Mutating a minibinder against the glycosyltransferase TuaG

The starting design is a three-helix minibinder of 65 residues that lies against helices near the C-terminus of its target, the bacterial teichuronic acid biosynthesis glycosyltransferase TuaG.

Target sequence: MNYLVSIITPTFNDIKYIEDTYKSICSQQYKNWEWVITDDFSSDGTFELLEEISKKDSRISLFRNHVNLGAAVSRNNSIKFSKGRFIAFLDADDLWEKGKLEKQIEFMVSNNIALSYSDYSVIDDDGKELSIIRQVPNYVTYDLLLRENIIGCLTAVYDVEKVGKVYMPPIRKRQDFGLWLNILRDVNKAYKCEGVLAKYRLRSKSVSSNKFVLLRYNFELFYKYERMPAYKASYYVLSNMWRKIKRITE

Starting design: DLERFLRRLFEEFKKFPGAEEIFDRIYEEMRRIYEEFREELSKEDRREFRRFLRILERMRRELRQ

Predicted complex (target, then binder):
């Protein structure tokens, strides 16, 4: 009935945002959660602030990498030490709506769902709503997800009882996409929980990333980890890029 | 399929401003991927990937006309 939810958060130099993220977790109507944080060797006071918070909140499990190892390693460490039936993902600069966990866990339990996601809104660097809603399909299959990754990491929850602990592939980008594909290979469908349940922070420094570099990481994911023939991997690489470009230009 | 898929993609792309530059970048990145993974590819995979690149190159030339 009241299942434990493990909230997975990697941190790296997130001092500006991490308290707001923590407050959004504390405001959840669903109370049976743990926060499993792996700090990726921050140098801006992020780890020290999290240490102080964790002394006052026993729901927090805090870990630290010995060097900067990246978000995939950090998330996988947090997954490894998680104790919840449900694993939920939240980045250190994003926010959740107060009703997210309660609504999404009820949805998953009532409908026997292994992997769920939602729509989300966009906020600016200071937390102001940008009046942008990222709407996603009601469900996605393995084959549909190969063509377009519609699952926002900040919205995703999976059920460990149904699929076991599932880890991200060791690639520098698109590691979350690899995790969703791994789950969907076995269960074949993920489902949207209704509502705009999370807020994605659009940071000025991260907006300028080269979108074409994703072709290389998607190819590595499909060819090496999904084990496709190279021509098929190339097909899905282009499908993903086309849909991303179409979304941006609309 | 591959060629039909790429043709559909191309027809939708050429309607957007800047399509030529975007397609050039996609073509260049797919060429770099081929060269990076070439030694890992089977003989058949190399053949099919090169066919894929030739189709992209033809479409790229069509945009410049």
């Amino acid at each position: 009935m009241n299942y434990l939810v493990s909230i997975i958060t990697p941190t790296f130099n997130d001092i500006k945002y991490i308290e707001d993220t923590y407050k959004s977790i504390c405001s959840q109507q669903y109370k049976n959660w743990e926060w499993v944080i792996t700090d990726d060797f921050s140098s801006d006071g992020t780890f020290e602030l999290l240490e102080e918070i964790s002394k006052k909140d026993s729901r927090i499990s805090l870990f630290r990498n010995h060097v900067n190892l990246g978000a995939a390693v950090s998330r996988n460490n947090s997954i490894k030490f998680s104790k919840g039936r449900f694993i939920a993902f939240l980045d250190a600069d994003d926010l959740w709506e107060k009703g997210k966990l309660e609504k999404q866990i009820e949805f998953m339990v009532s409908n026997n769902i292994a992997l769920s996601y939602s729509d989300y809104s966009v906020i600016d660097d200071d937390g102001k709503e940008l009046s942008i809603i990222r709407q996603v399909p009601n469900y996605v299959t393995y084959d549909l997800l190969l063509r377009e990754n519609i699952i926002g990491c900040l919205t995703a929850v999976y059920d460990v009882e149904k699929v076991g602990k599932v880890y991200m592939p060791p690639i520098r980008k698109r590691q979350d996409f690899g995790l969703w594909l791994n789950i969907l290979r076995d269960v074949n469908k993920a489902y949207k929980c209704e509502g705009v349940l999370a807020k994605y922070r659009l940071r000025s420094k991260s907006v300028s990333s080269n979108k074409f570099v994703l072709l290389r990481y998607n190819f590595e994911l499909f060819y090496k980890y999904e084990r496709m023939p190279a021509y098929k991997a190339s097909y899905y690489v282009l499908s993903n890029m086309w849909r991303k470009i179409k979304r941006i230009t609309e | 399929d591959l060629e039909r898929f790429l043709r559909r993609l191309f027809e939708e792309f050429k309607k957007f401003p800047g399509a030529e530059e975007i397609f050039d970048r996609i073509y260049e990145e797919m060429r770099r991927i081929y060269e990076e993974f070439r030694e890992e590819l089977s003989k058949e995979d190399r053949r099919e990937f090169r066919r894929f690149l030739r189709i992209l190159e033809r479409m790229r030339r069509e945009l410049r006309q």

On the binder's first helix, F5 rests on target Y235, while L9, E12 and F13 gather around target W242. The second helix lays I26, M30, I33 and F37 across a largely nonpolar stretch that includes target F212, L215, F219 and L238, and its E36 and E40 form salt bridges with target R216 and K224. The third helix meets target A230, Y231 and their neighbours.

All structures and binding outcomes here come from a predictive model, not from measurement. Mutations are always in the binder, and residues numbered above 200 belong to the target.

1. E48Q raises predicted affinity over the starting design and is carried forward. On the third helix, glutamate and glutamine both lie against target Y231. The contacts do not explain the gain, though a neutral amide may be easier than a charge to shield from water beside an aromatic ring.

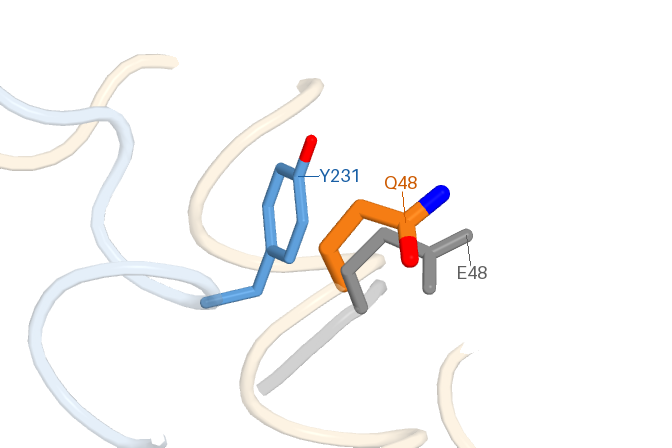
E48Q beside target Y231, with the old side chain in gray, the new one in orange and the target residue in blue. Throughout, dashed lines are the polar contacts of just the one model drawn; only those that persist from model to model count as bonds in the text.

2. E36H makes a poorer predicted binder than the best design so far and is dropped. Histidine still touches target R216 from the second helix, but the salt bridge is gone, probably because a mostly neutral ring cannot pair with arginine as a carboxylate does. A new hydrogen bond from binder D45 to target Y223 does not make up the difference.

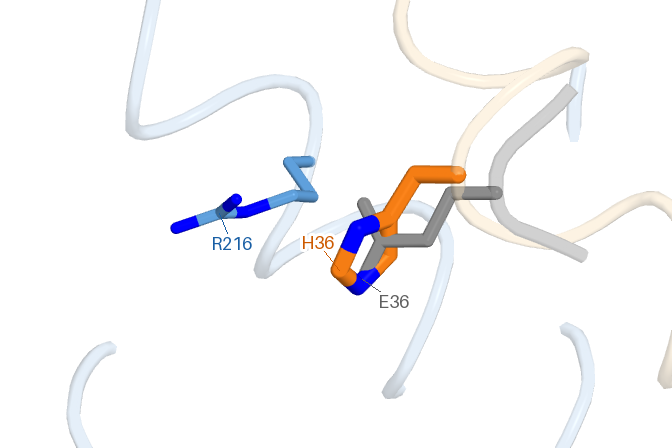
E36H beside target R216.

3. With F16V/Y34F the modelled interaction gets stronger, and both mutations are kept. In the loop after the first helix, F16 touches target W242 and T249, whereas the smaller valine touches only W242. Position 34, on the second helix, has no stable target contact with or without its hydroxyl. These contacts offer no clear reason for the gain, and neither mutation can be credited alone.

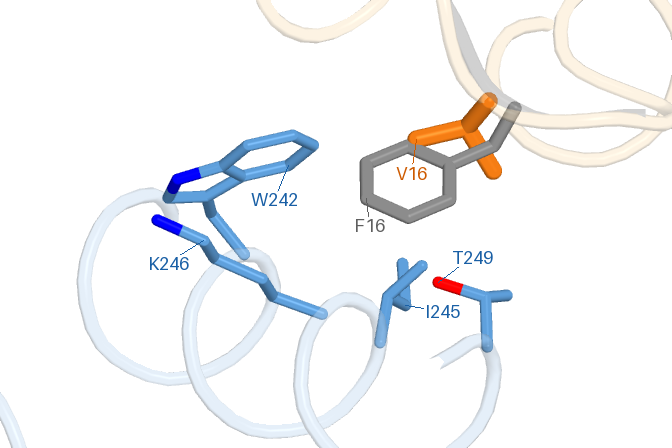
F16V with target W242, I245, K246 and T249.

4. E36G has a strongly negative predicted effect and is discarded. The salt bridge to target R216 gives way to a glancing contact. Glycine has no side chain to set against the arginine and tends to destabilize helices, which may be why it costs more than histidine.

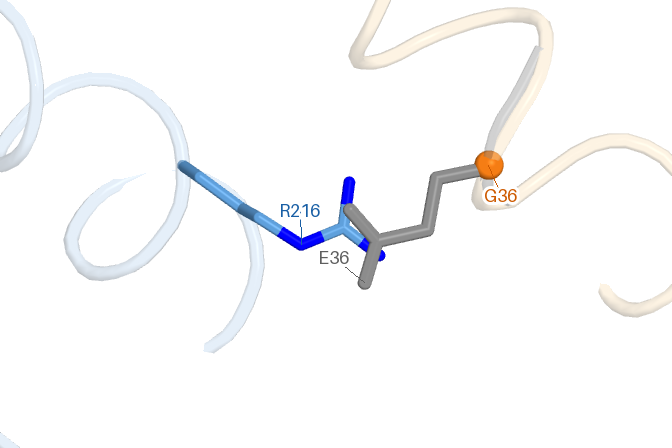
E36G next to target R216.

5. D45L/F49I is far less likely to bind, by the model, and is set aside. Before the change, these third-helix residues both meet the target: D45 lies against A230 and hydrogen-bonds to its backbone, and F49 leans on F219. The variant cannot be placed reliably, so its contacts are unknown. Leucine's side chain cannot make that hydrogen bond, a plausible cause, but the two mutations are not separated.

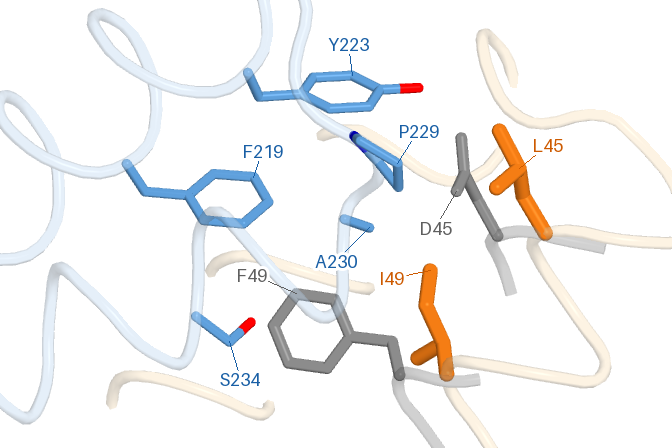
D45L/F49I with target F219, Y223, P229, A230 and S234.

6. Predicted affinity is much lower with F37L, so phenylalanine stays. Its ring, on the second helix, spans target R216, F219 and E220, while leucine reaches only F219. Nonpolar character alone seems insufficient here: a broad, flat ring can also cover the hydrocarbon stems of the charged neighbours.

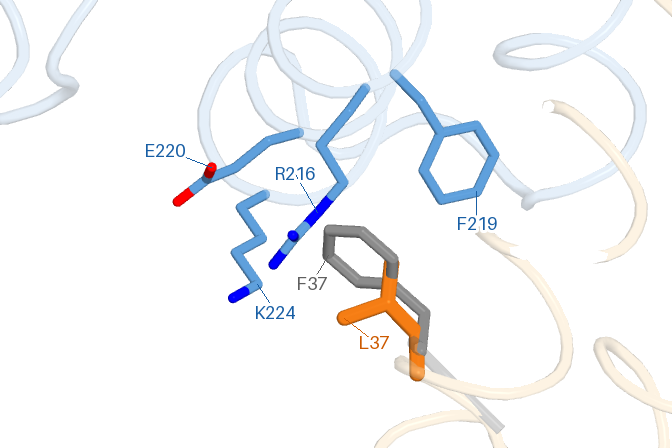
F37L among target R216, F219, E220 and K224.

7. E36L weakens the modelled interaction and is not kept. Leucine touches target R216 without a salt bridge, and binder F37 loses its own contact with that arginine. Since leucine suits helices well, the losses with histidine, glycine and leucine together suggest that the negative charge itself matters.

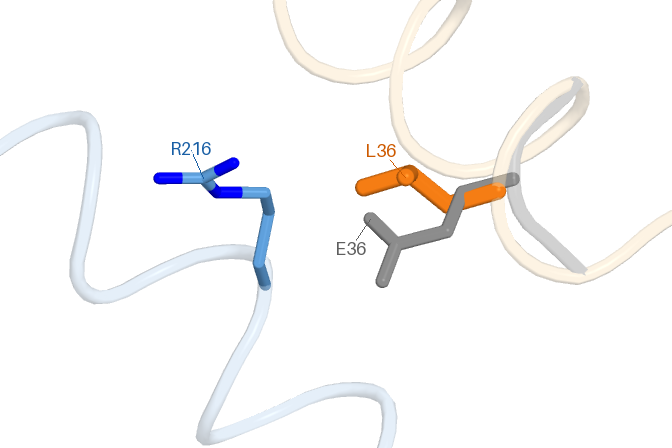
E36L alongside target R216.

8. L9F leaves predicted affinity about the same, and leucine is retained. On the first helix, L9 contacts target L238 and W242, while phenylalanine contacts only W242. The larger ring appears to be tolerated without adding anything useful.

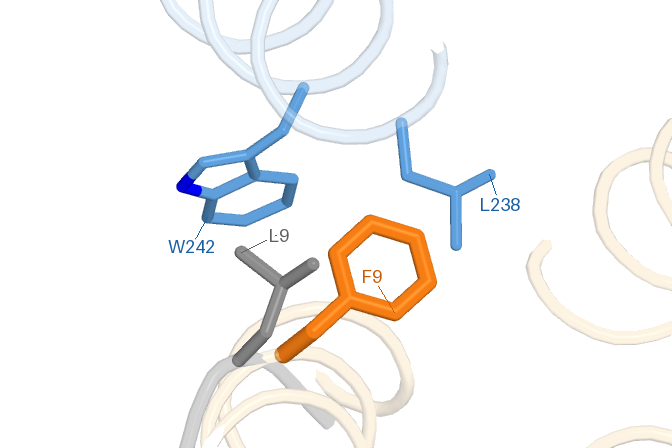
L9F with target L238 and W242.

9. F5I/F37D is a far poorer predicted binder and is rejected. In the best design so far, F5 rests on target Y235 and F37 covers target R216, F219 and E220; the model finds no dependable arrangement for the variant. Aspartate would replace the broad ring with a negative charge near E220. That fits the sensitivity seen with F37L, although F5I may contribute.

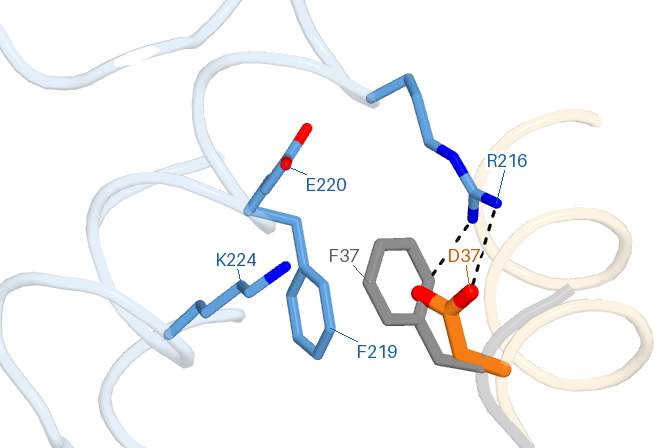
F37D with target R216, F219, E220 and K224.

10. For I33D/F37R the predicted effect is sharply negative, and neither mutation is kept. I33, a helical turn from F37, normally sits against target L215, R216 and F219, so both binder residues help cover F219. The variant's position on the target is uncertain. Burying two charged groups on this patch would probably be costly, though their separate effects are unknown.

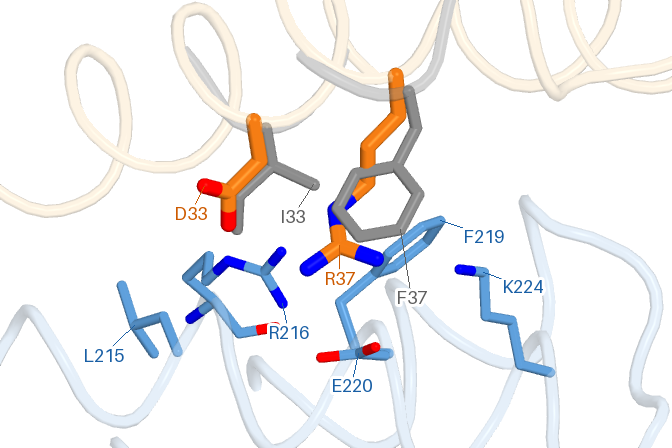
I33D/F37R laid onto the earlier design's pose, with target L215, R216, F219, E220 and K224.

11. R25E/I33W makes the modelled interaction much weaker and is dropped. On the second helix, R25 ordinarily lies on target F212 and I33 fits against target L215, R216 and F219. No trustworthy pose emerges for the replacements. Tryptophan may be too bulky for the isoleucine site, or the charge reversal at position 25 may share the blame.

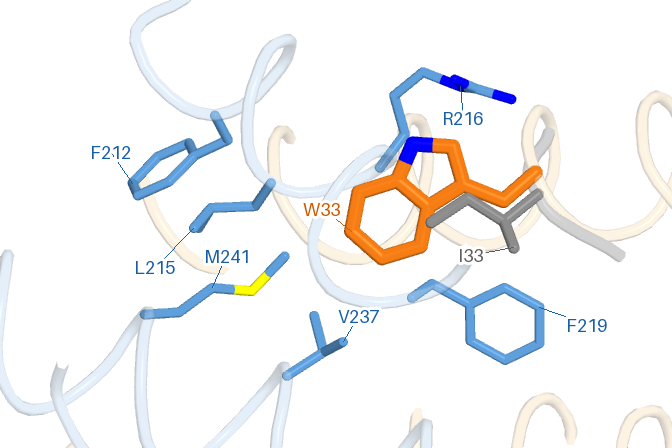
I33W with target F212, L215, R216, F219, V237 and M241.

12. F5D gives a far better predicted binder and becomes part of the best design so far. Aspartate touches target Y235, as phenylalanine does, but more of the first helix now engages: L2 gains target K232, L6 gains Y235 and L9 gains S239. A backbone hydrogen bond between binder E40 and target Y223 is lost. The small, charged side chain may let the helix settle differently against the target.

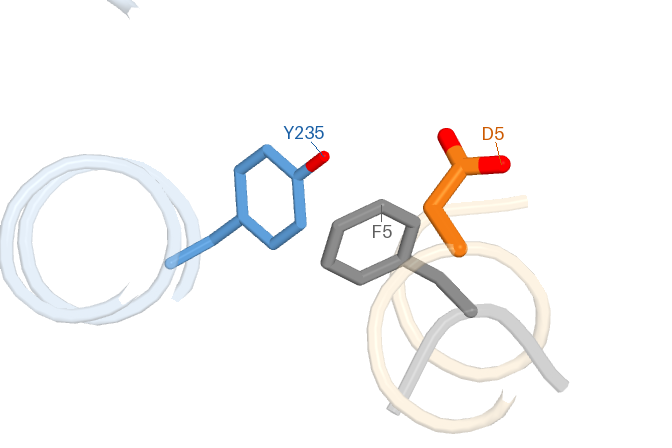
F5D beside target Y235.

13. The predicted effect of F23E is roughly neutral, and it is not adopted. Glutamate keeps this second-helix position against target W242 and adds a hydrogen bond to it, and the bond between E40 and Y223 returns. Meanwhile binder Q48 loses its hydrogen bonds to the backbone of target A230 and Y231, and F49 leaves A230. The gains and losses may simply cancel.

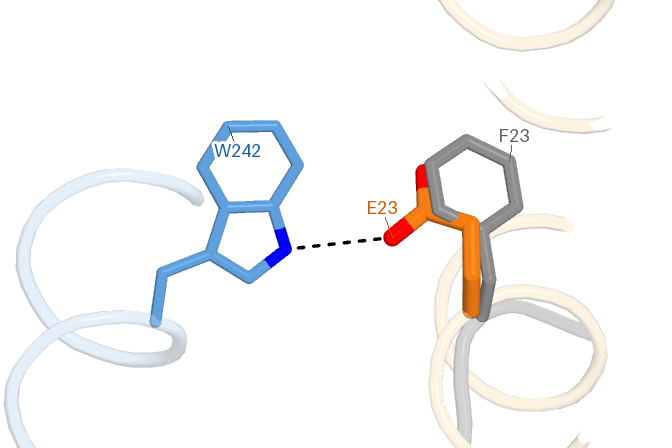
F23E next to target W242.

14. I22Q/F49A is more likely to bind, by the model, and both mutations are carried forward. On the second helix, glutamine keeps isoleucine's contact with target I245 but gives up F212. Alanine at 49 loses target F219 and A230 and makes no lasting contact. However, binder F34 now reaches F219, and E40 regains its backbone hydrogen bond with Y223. Repacking may explain the gain, which cannot be assigned to either mutation alone.

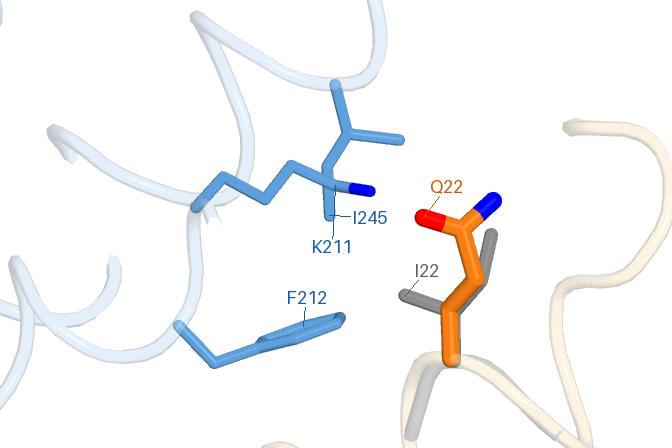
I22Q with target K211, F212 and I245.

15. With R25Y/R51M predicted affinity is essentially unchanged, so both arginines remain. Position 25 stays on target F212, and position 51, on the third helix, stays on target Y231. Arginine's long side chain apparently covers these rings about as well as tyrosine or methionine does.

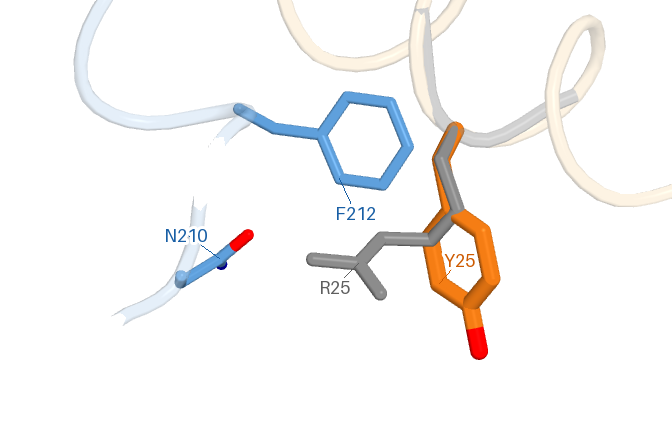
R25Y with target N210 and F212.

The best design overall comes from trial 14 and carries F5D/F16V/I22Q/Y34F/E48Q/F49A. It is a far better predicted binder than the starting design, and its interface is modelled with confidence.

Final design: DLERDLRRLFEEFKKVPGAEEQFDRIYEEMRRIFEEFREELSKEDRRQARRFLRILERMRRELRQ

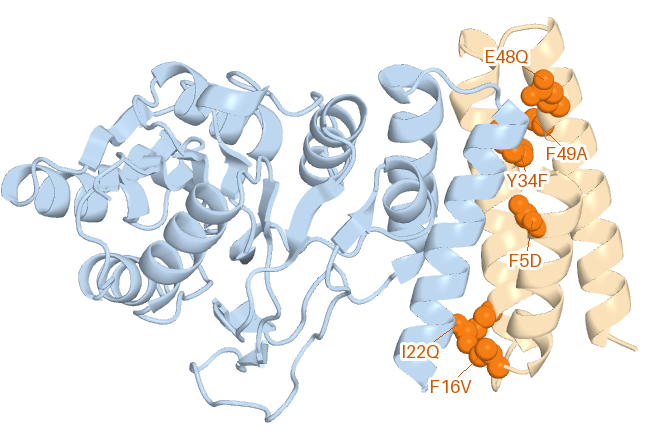
The whole final complex, with the target in pale blue, the binder in pale orange and the side chains that differ from the start as orange spheres.

Against this target, the predictions favor a second helix that covers the patch around target F219, with a broad aromatic ring at binder position 37 and a glutamate at 36 to pair with target R216. They also favor keeping the compact, nonpolar I33 and the hydrogen-bonding D45, although that evidence comes only from paired mutations. Beside target Y231, a neutral amide at 48 is preferred to an acid. On the first helix, aspartate is preferred to phenylalanine at 5, with the leucines at 2, 6 and 9 lying along the target surface from K232 to W242.

Binder positions 9, 23, 25 and 51 tolerate the replacements tried, and 49 need not be aromatic in the final setting. The changes to avoid, by the model, are removing the charge at 36, especially with glycine, and replacing the ring at 37. Charge or extra bulk at 33 and a nonpolar side chain at 45 are probably unfavorable too.